A helical minibinder against a Microcella response regulator

A valine sits exposed on one of the target's helices, at the middle of a greasy patch with charged residues around its rim. The target is a response regulator from Microcella containing a CheY-like receiver, and the sequence may cover just one domain of the protein. The binder has 85 residues. All structures and outcomes here are computed predictions, and experiments could tell a different story.

Target sequence: MAAPDRPATVVVADDDDLVRTVLRMALSSMSLTVREAADSRALAAAVDDGAVDLTILDISIPGPGLAANVALVREAAPDARILILSGDTEVPASEAPLIDDFARKPIDLDELRSRVSHLLGTPSASTP

Starting binder: PRRLEIPASVQDILIGMALALPDSEEKAVEYADRLRGPSFELAEAYFRSEIEFVRGSSMPRRSRRRHVRFLRRMLRIVRRARRRQ

Modelled complex:
Amino acid sequence: MAAPDRPATVVVADDDDLVRTVLRMALSSMSLTVREAADSRALAAAVDDGAVDLTILDISIPGPGLAANVALVREAAPDARILILSGDTEVPASEAPLIDDFARKPIDLDELRSRVSHLLGTPSASTP
Amino acid sequence: PRRLEIPASVQDILIGMALALPDSEEKAVEYADRLRGPSFELAEAYFRSEIEFVRGSSMPRRSRRRHVRFLRRMLRIVRRARRRQ
């Protein structure tokens, strides 16, 4: 049974406070609730703090590395989708099956909206 | 609350600029070139207002400086696009 009538919750995990600010601006324009994390410890806290529908995870966030961060999210929020954002670093082939989507920076607003709506199972163009 | 209200179409341009600028000033400029007529004045006022909001905020000094610098770069891009019109 789906839990109706609440906005989806997105965790944004990136150590760059300006990147988090800009992503929050964009995600809030989609009527999403945003939690932020600057490192892997804060990521763990954010995914434990209640329901999480999507984690947008910078591939280079300080901590134990991509595979460990993905496992951390999967354990705490098994139904949450995981979108990896990266400037230059590629997702290793061994880790690609563990995530739901990958996007390179820079990501424009239309691309961000499209990917997020797809991962959350909502149409990007018909939001009331 | 004290931030300027701007039309959604202008807001989308400004968010697009903000998403692009860290990695590509050229893409941020492309977004700014979509502004027309009075939308330039709204964008400039928005960034001036955001700069003052950040300068008065309680965020750490390093973060405040980075945000102000970022917003000033955005404002400069808008001003240059306005002059090209």

That valine is the target's Val22. Around it lie Leu18, Thr21, Met25, Ala26, Pro106 and Leu109, with Asp16 and Asp17 at one edge and Arg113 at another. The binder meets this surface with Asp12, Ile15, Ala18, Leu19 and Asp23 from helix 1, and Ser63, Arg66, His67 and Phe70 from helix 4. Each step mutates the reference, meaning the best design so far, and is compared with it. Mutations are always in the binder.

Step 1. Ile15Gln/Ser63Asn is far inferior to the starting design by the score. In the reference, Ile15 rests against the target's Met25, Ala26 and Leu109, while Ser63 hydrogen-bonds to its Asp17. The variant has no reliable pose, so there are no new contacts to read. An amide is probably a poor substitute for isoleucine among nonpolar neighbours, but this pair alone cannot apportion the blame.

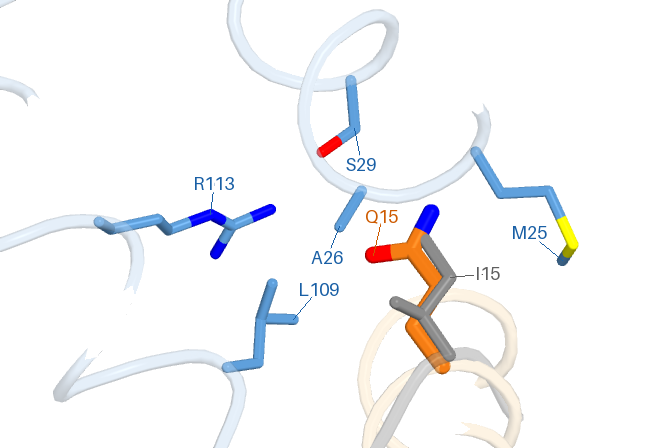
Ile15Gln laid onto the reference pose near the target's Met25, Ala26 and Leu109, with the old side chain gray, the new one orange and target residues blue. The close-ups each come from a single predicted structure, whose polar contacts are dashed; a bond that most other predictions lack is treated as absent in the text.

Step 2. With Gly16Asn/Lys27Leu the modelled interface deteriorates severely, and the binder cannot be placed with confidence. Neither Gly16 in helix 1 nor Lys27 in helix 2 has a steady hold on the target, so contacts do not explain this. Adding a side chain at a glycine may crowd its surroundings, or the lost positive charge may matter.

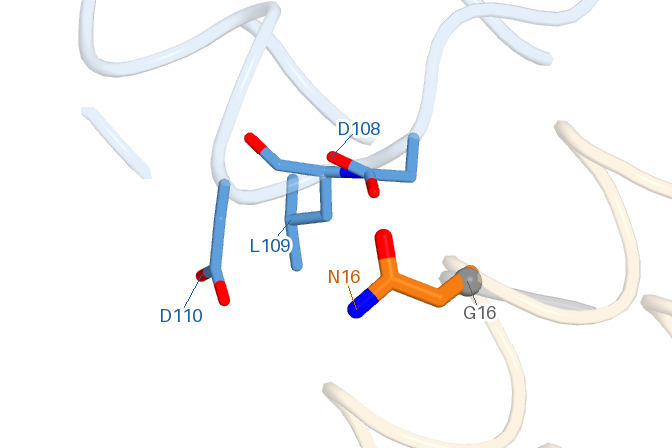
Gly16Asn laid onto the reference pose, beside the target's Asp108, Leu109 and Asp110.

Step 3. Asp12Ile/Lys27Val is also much inferior by the score, and its docking is uncertain. The binder's Asp12 lies against the target's Leu109 and forms a salt bridge with Arg113. Isoleucine could keep the nonpolar contact but cannot pair with an arginine. That is a plausible cost, though Lys27 changes too.

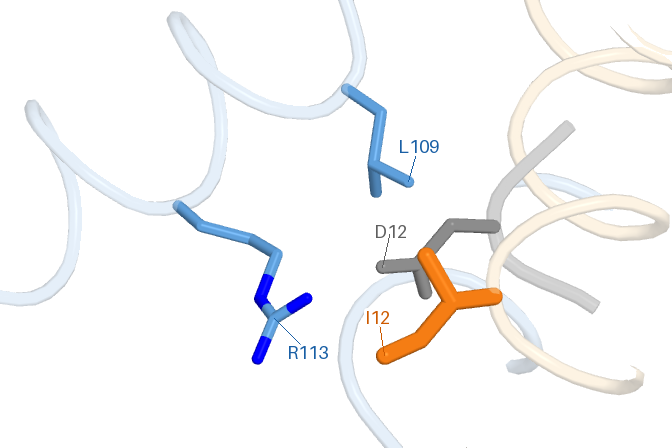
Asp12Ile with the target's Leu109 and Arg113.

Step 4. Leu19Asn/Asp23His brings a large deterioration in the modelled interface, leaving no dependable binding mode. Leu19 normally sits among the target's Val22, Leu109 and Leu112, and Asp23 leans on Pro106. I suspect the asparagine, whose amide would give up water without finding polar partners there, but the histidine may contribute.

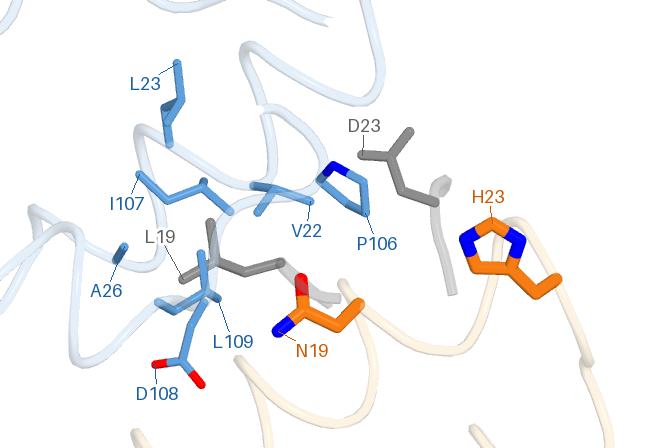
Leu19Asn/Asp23His with the target's Val22, Pro106 and Leu109.

Step 5. By the score, Leu19Phe/Lys27Ala is far inferior, and again no pose is convincing. Phenylalanine keeps the binder's position 19 hydrophobic, but a broad, rigid ring may not fit where leucine meets the target's Val22, Leu109 and Leu112. The simultaneous loss of Lys27 clouds that reading.

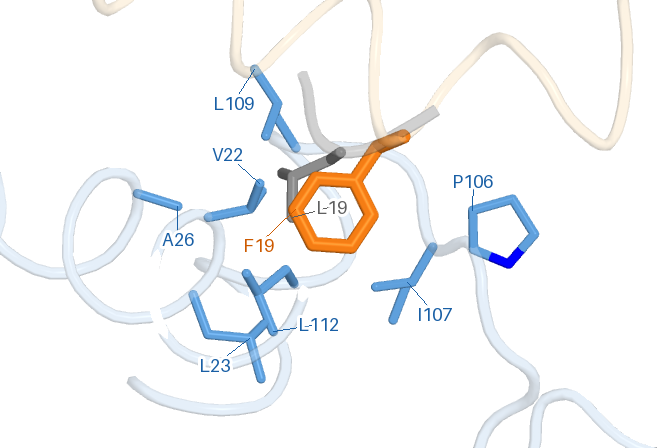
Leu19Phe among the target's Val22, Leu109 and Leu112.

Step 6. The modelled interface deteriorates sharply with Tyr31Arg/Ser63Ala, and the binder's position becomes uncertain. Alanine lacks the hydroxyl that Ser63 offers to the target's Asp17. Tyr31, in helix 2, only grazes the target's Asp108 and Leu109, although its ring could be supporting the binder's own fold. Either loss might be responsible.

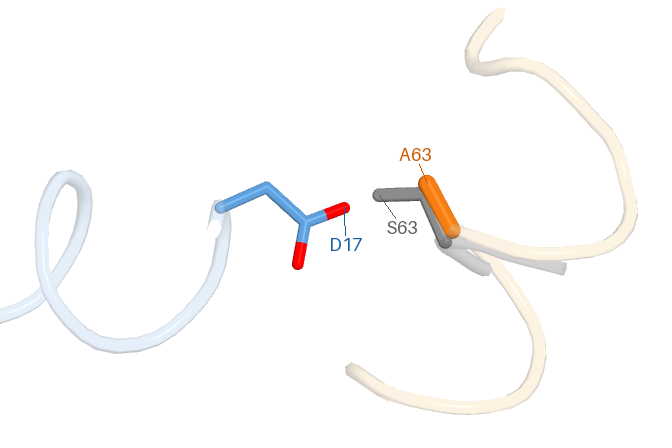
Ser63Ala laid onto the reference pose, next to the target's Asp17.

Step 7. Asp23Pro/Phe70Asn comes out greatly inferior by the score, without a trustworthy pose. The binder's Phe70 covers the target's Leu18 and Val22, and a small polar asparagine is unlikely to replace that burial. Proline, which has no backbone hydrogen to donate, may also distort helix 1 where Asp23 meets the target's Pro106.

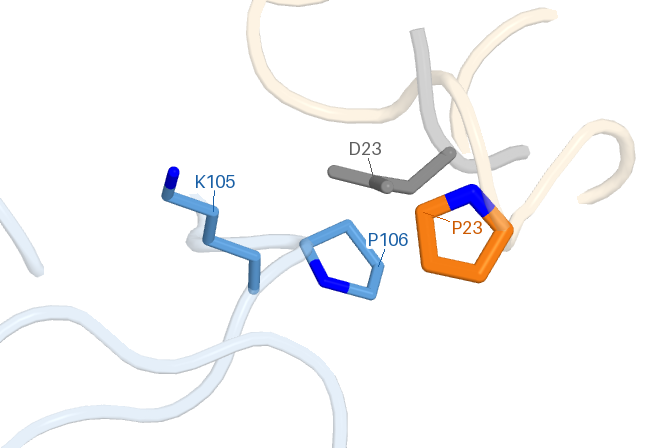
Asp23Pro beside the target's Lys105 and Pro106.

Step 8. Leu19Phe/Arg66His makes the modelled interface deteriorate badly, with no settled placement. Arg66 in the reference forms salt bridges with the target's Asp16 and Asp17, and histidine is shorter and mostly neutral. Phenylalanine at the binder's position 19 has now fared poorly with two different partners, which casts suspicion on it without isolating it.

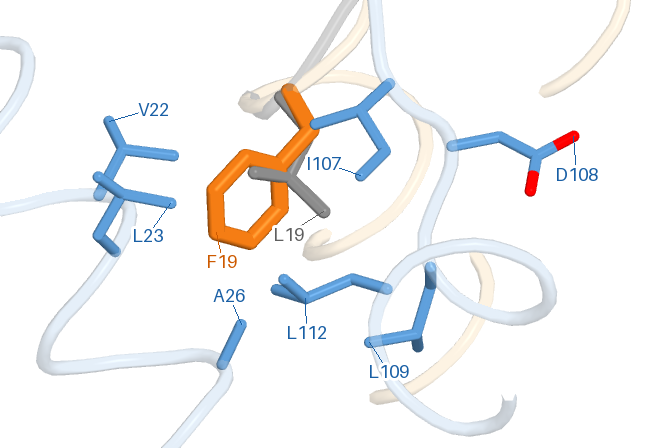
Leu19Phe laid onto the reference pose, near the target's Val22, Leu109 and Leu112.

Step 9. Ser63Asn on its own is plainly inferior by the score. The asparagine still touches the target's Asp17 but loses the serine's hydrogen bond, and the binder's His67 picks up a hydrogen bond to Asp17 instead. Apparently the short hydroxyl suits this spot better than a longer amide. The penalty is milder than in step 1, suggesting that Ile15Gln adds damage of its own there.

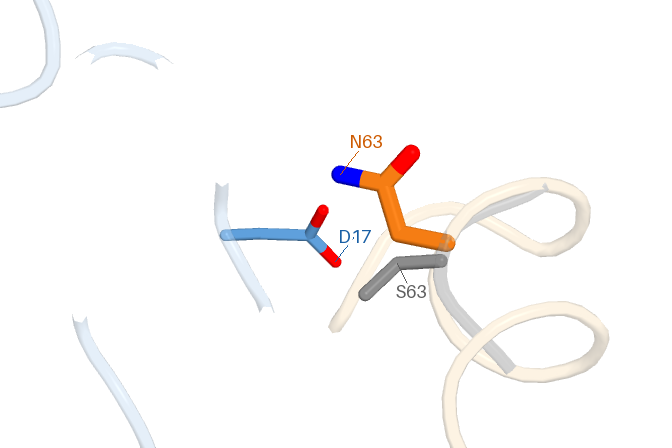
Ser63Asn with the target's Asp17.

Step 10. Under Lys27Val/Arg66Asn the modelled interface deteriorates heavily, and the prediction finds no firm docking. Asparagine has neither the charge nor the reach with which Arg66 engages the target's Asp16 and Asp17. The pair also strips two positive charges from a binder facing an acidic protein, so the effect may be shared.

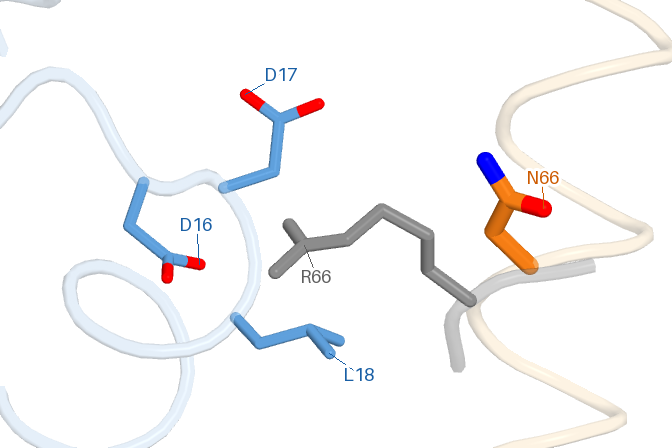
Arg66Asn with the target's Asp16, Asp17 and Leu18.

Step 11. Ala18Met/Asp23Tyr is clearly superior by the score and becomes the reference. The binder's Ala18 touches only the target's Val22, whereas methionine reaches Met25 as well. Tyrosine keeps the aspartate's contact with the target's Pro106 and extends it to Lys105. Aromatic rings lie well against proline and the aliphatic stem of lysine, so both mutations plausibly bury more surface, and neither can take sole credit.

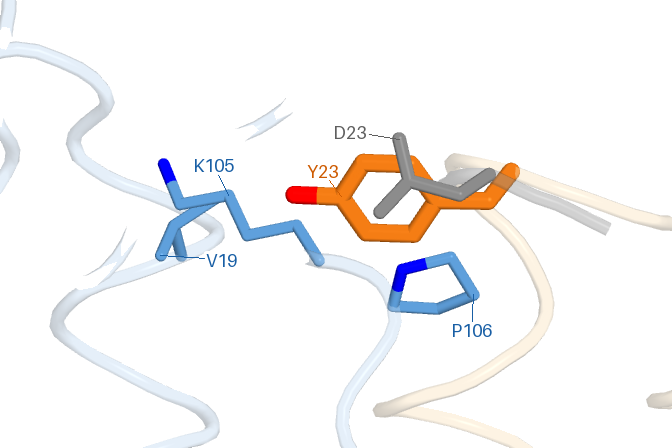
Asp23Tyr with the target's Val19, Lys105 and Pro106.

Step 12. Against this new reference, Arg66Met/His67Tyr is far inferior by the score. Met66 keeps the arginine's contact with the target's Leu18 but loses the salt bridges to Asp16 and Asp17. His67 lies against the target's Asp17, Leu18 and Thr21 and hydrogen-bonds to Thr21, while Tyr67 retains only Leu18. The bond from the binder's Ser63 to Asp17 goes too. Helix 4 seems to need its polar network, and nonpolar contact does not make up for it.

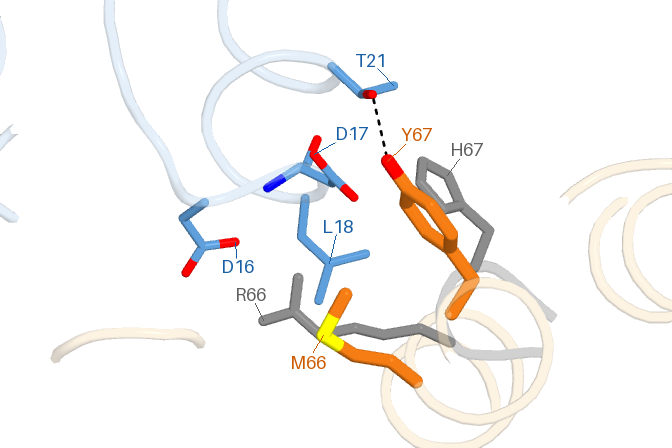
Arg66Met/His67Tyr with the target's Asp16, Asp17, Leu18 and Thr21.

Step 13. Ile15Val/Leu19Arg causes a steep deterioration of the modelled interface, and no credible pose remains. In the current reference, Ile15 contacts the target's Ala26 and Leu109, and Leu19 its Val22, Asp108 and Leu109. Valine trims the first side chain, and arginine brings a charge to the second. Despite the nearby aspartate, burying that charge is probably the larger cost.

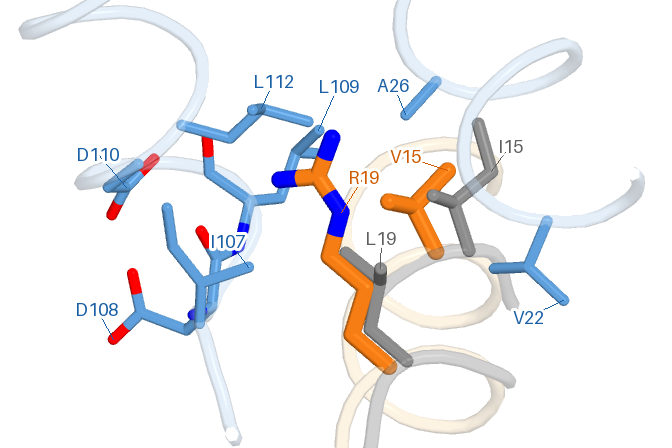
Ile15Val/Leu19Arg laid onto the reference pose, with the target's Val22, Ala26, Asp108 and Leu109.

Step 14. The single mutation His67Leu is distinctly inferior by the score. Leucine touches the target's Thr21 but cannot hydrogen-bond to it, and the contacts with Asp17 and Leu18 disappear. The binder's Arg66 also loses its salt bridge to Asp17, and its Arg2 comes close to the like-charged Arg24 of the target. Taken with step 12, this suggests that histidine both anchors to Thr21 and helps position its neighbours.

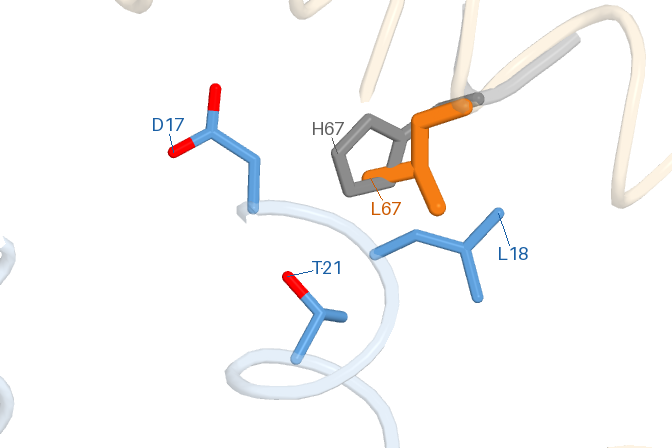
His67Leu with the target's Asp17, Leu18 and Thr21.

Step 15. With Tyr23Asp/Tyr31Phe the modelled interface plainly deteriorates. Restoring the aspartate keeps the contact with the target's Pro106 and gives up Lys105, while Phe31 loses the tyrosine's faint touch on Asp108. Since the binder's Met18 is still present, the result fits a contribution from Tyr23 in step 11, although the missing hydroxyl at position 31 may count as well.

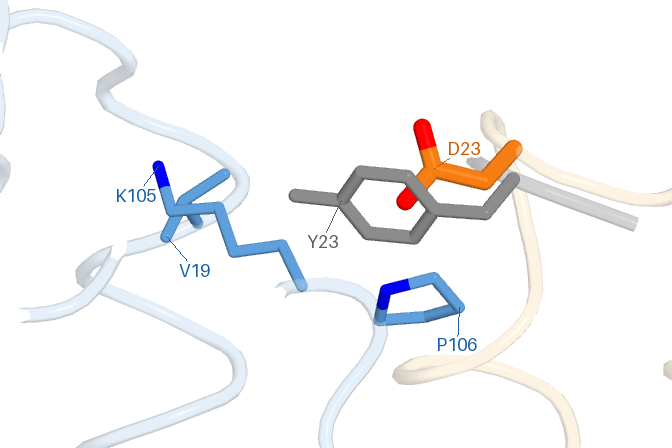
Tyr23Asp with the target's Val19, Lys105 and Pro106.

Step 16. Pro22Leu clearly improves the modelled interface, and the variant takes over as the reference. The binder's proline has no consistent contact with the target, but leucine nestles against the target's Leu18, Val19 and Val22. As the only mutation, it earns the credit. It probably covers hydrophobic surface that had been left open, and removing a proline may also make helix 1 more regular.

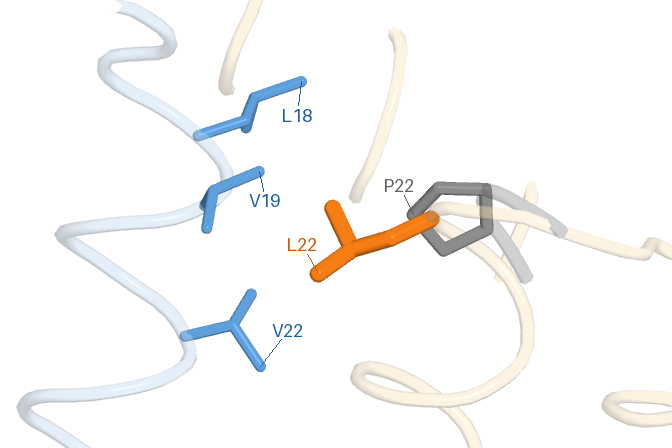
Pro22Leu with the target's Leu18, Val19 and Val22.

Step 17. Lys27Arg is about level with the reference by the score and is not carried forward. Lysine just brushes the target's Pro106, whereas arginine lies against it and forms a salt bridge with Asp108. The extra contacts bring no evident gain, perhaps because an ion pair at the wet rim barely repays the cost of ordering a long side chain.

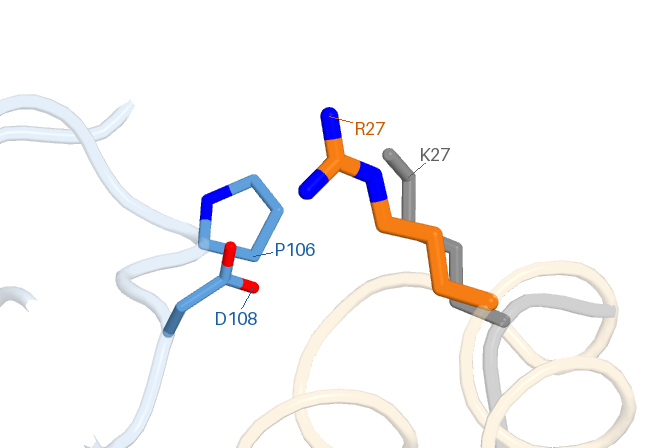
Lys27Arg with the target's Pro106 and Asp108.

Step 18. Glu50Asp/Phe70Asp is far inferior by the score. Asp70 still touches the target's Leu18 but no longer covers Val22. The binder's Arg66 loses its salt bridge to Asp17, and His67 loses both its hydrogen bond and its packing with Thr21. In helix 3, Asp50 gives up only the glutamate's glancing contact with the target's Met25. The likelier culprit is therefore a carboxylate replacing a ring on the hydrophobic patch, consistent with step 7, though not isolated.

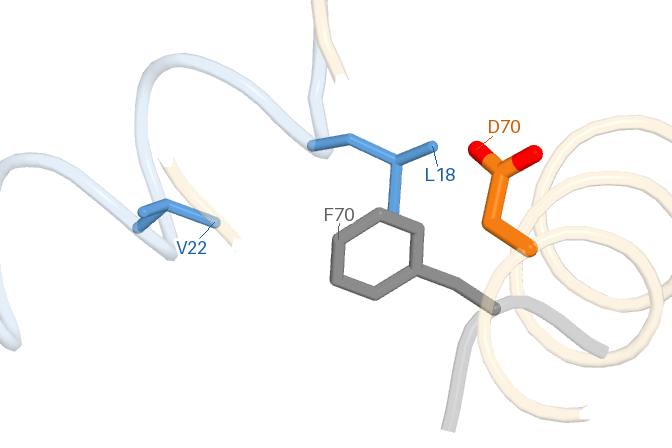
Phe70Asp with the target's Leu18 and Val22.

The best design overall is the reference from step 16, carrying Ala18Met/Pro22Leu/Asp23Tyr. It is far superior to the start by the score, and its interface is predicted with confidence.

Final binder: PRRLEIPASVQDILIGMMLALLYSEEKAVEYADRLRGPSFELAEAYFRSEIEFVRGSSMPRRSRRRHVRFLRRMLRIVRRARRRQ

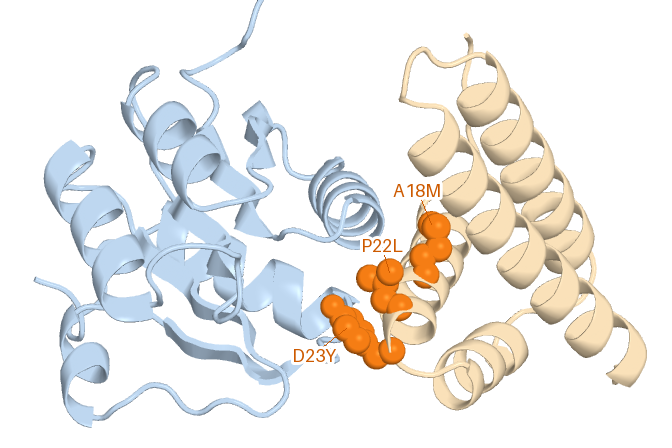
The final complex, with the target pale blue, the binder pale orange and the side chains that differ from the start as orange spheres.

For this target, the predictions favor broad nonpolar coverage of Val22 and its neighbours. On the binder, that means Ile15 against Met25, Ala26 and Leu109, Leu19 between Val22 and Leu109, and Phe70 over Leu18 and Val22. The gains come from extending this cover along helix 1, most clearly with leucine at position 22, and with methionine at 18 and tyrosine at 23 as a pair.

At the rim they favor matched polar groups: the binder's Asp12 opposite Arg113, a small hydroxyl at 63 for Asp17, arginine at 66 for Asp16 and Asp17, and histidine at 67 for Thr21. Lysine and arginine serve about equally at binder position 27.

The predictions argue against polar or charged residues at binder positions 15, 19 and 70, a bulky ring at 19, and nonpolar replacements for the polar anchors. Most of those warnings rest on paired mutations, and only the preferences for serine over asparagine at 63 and histidine over leucine at 67 are isolated.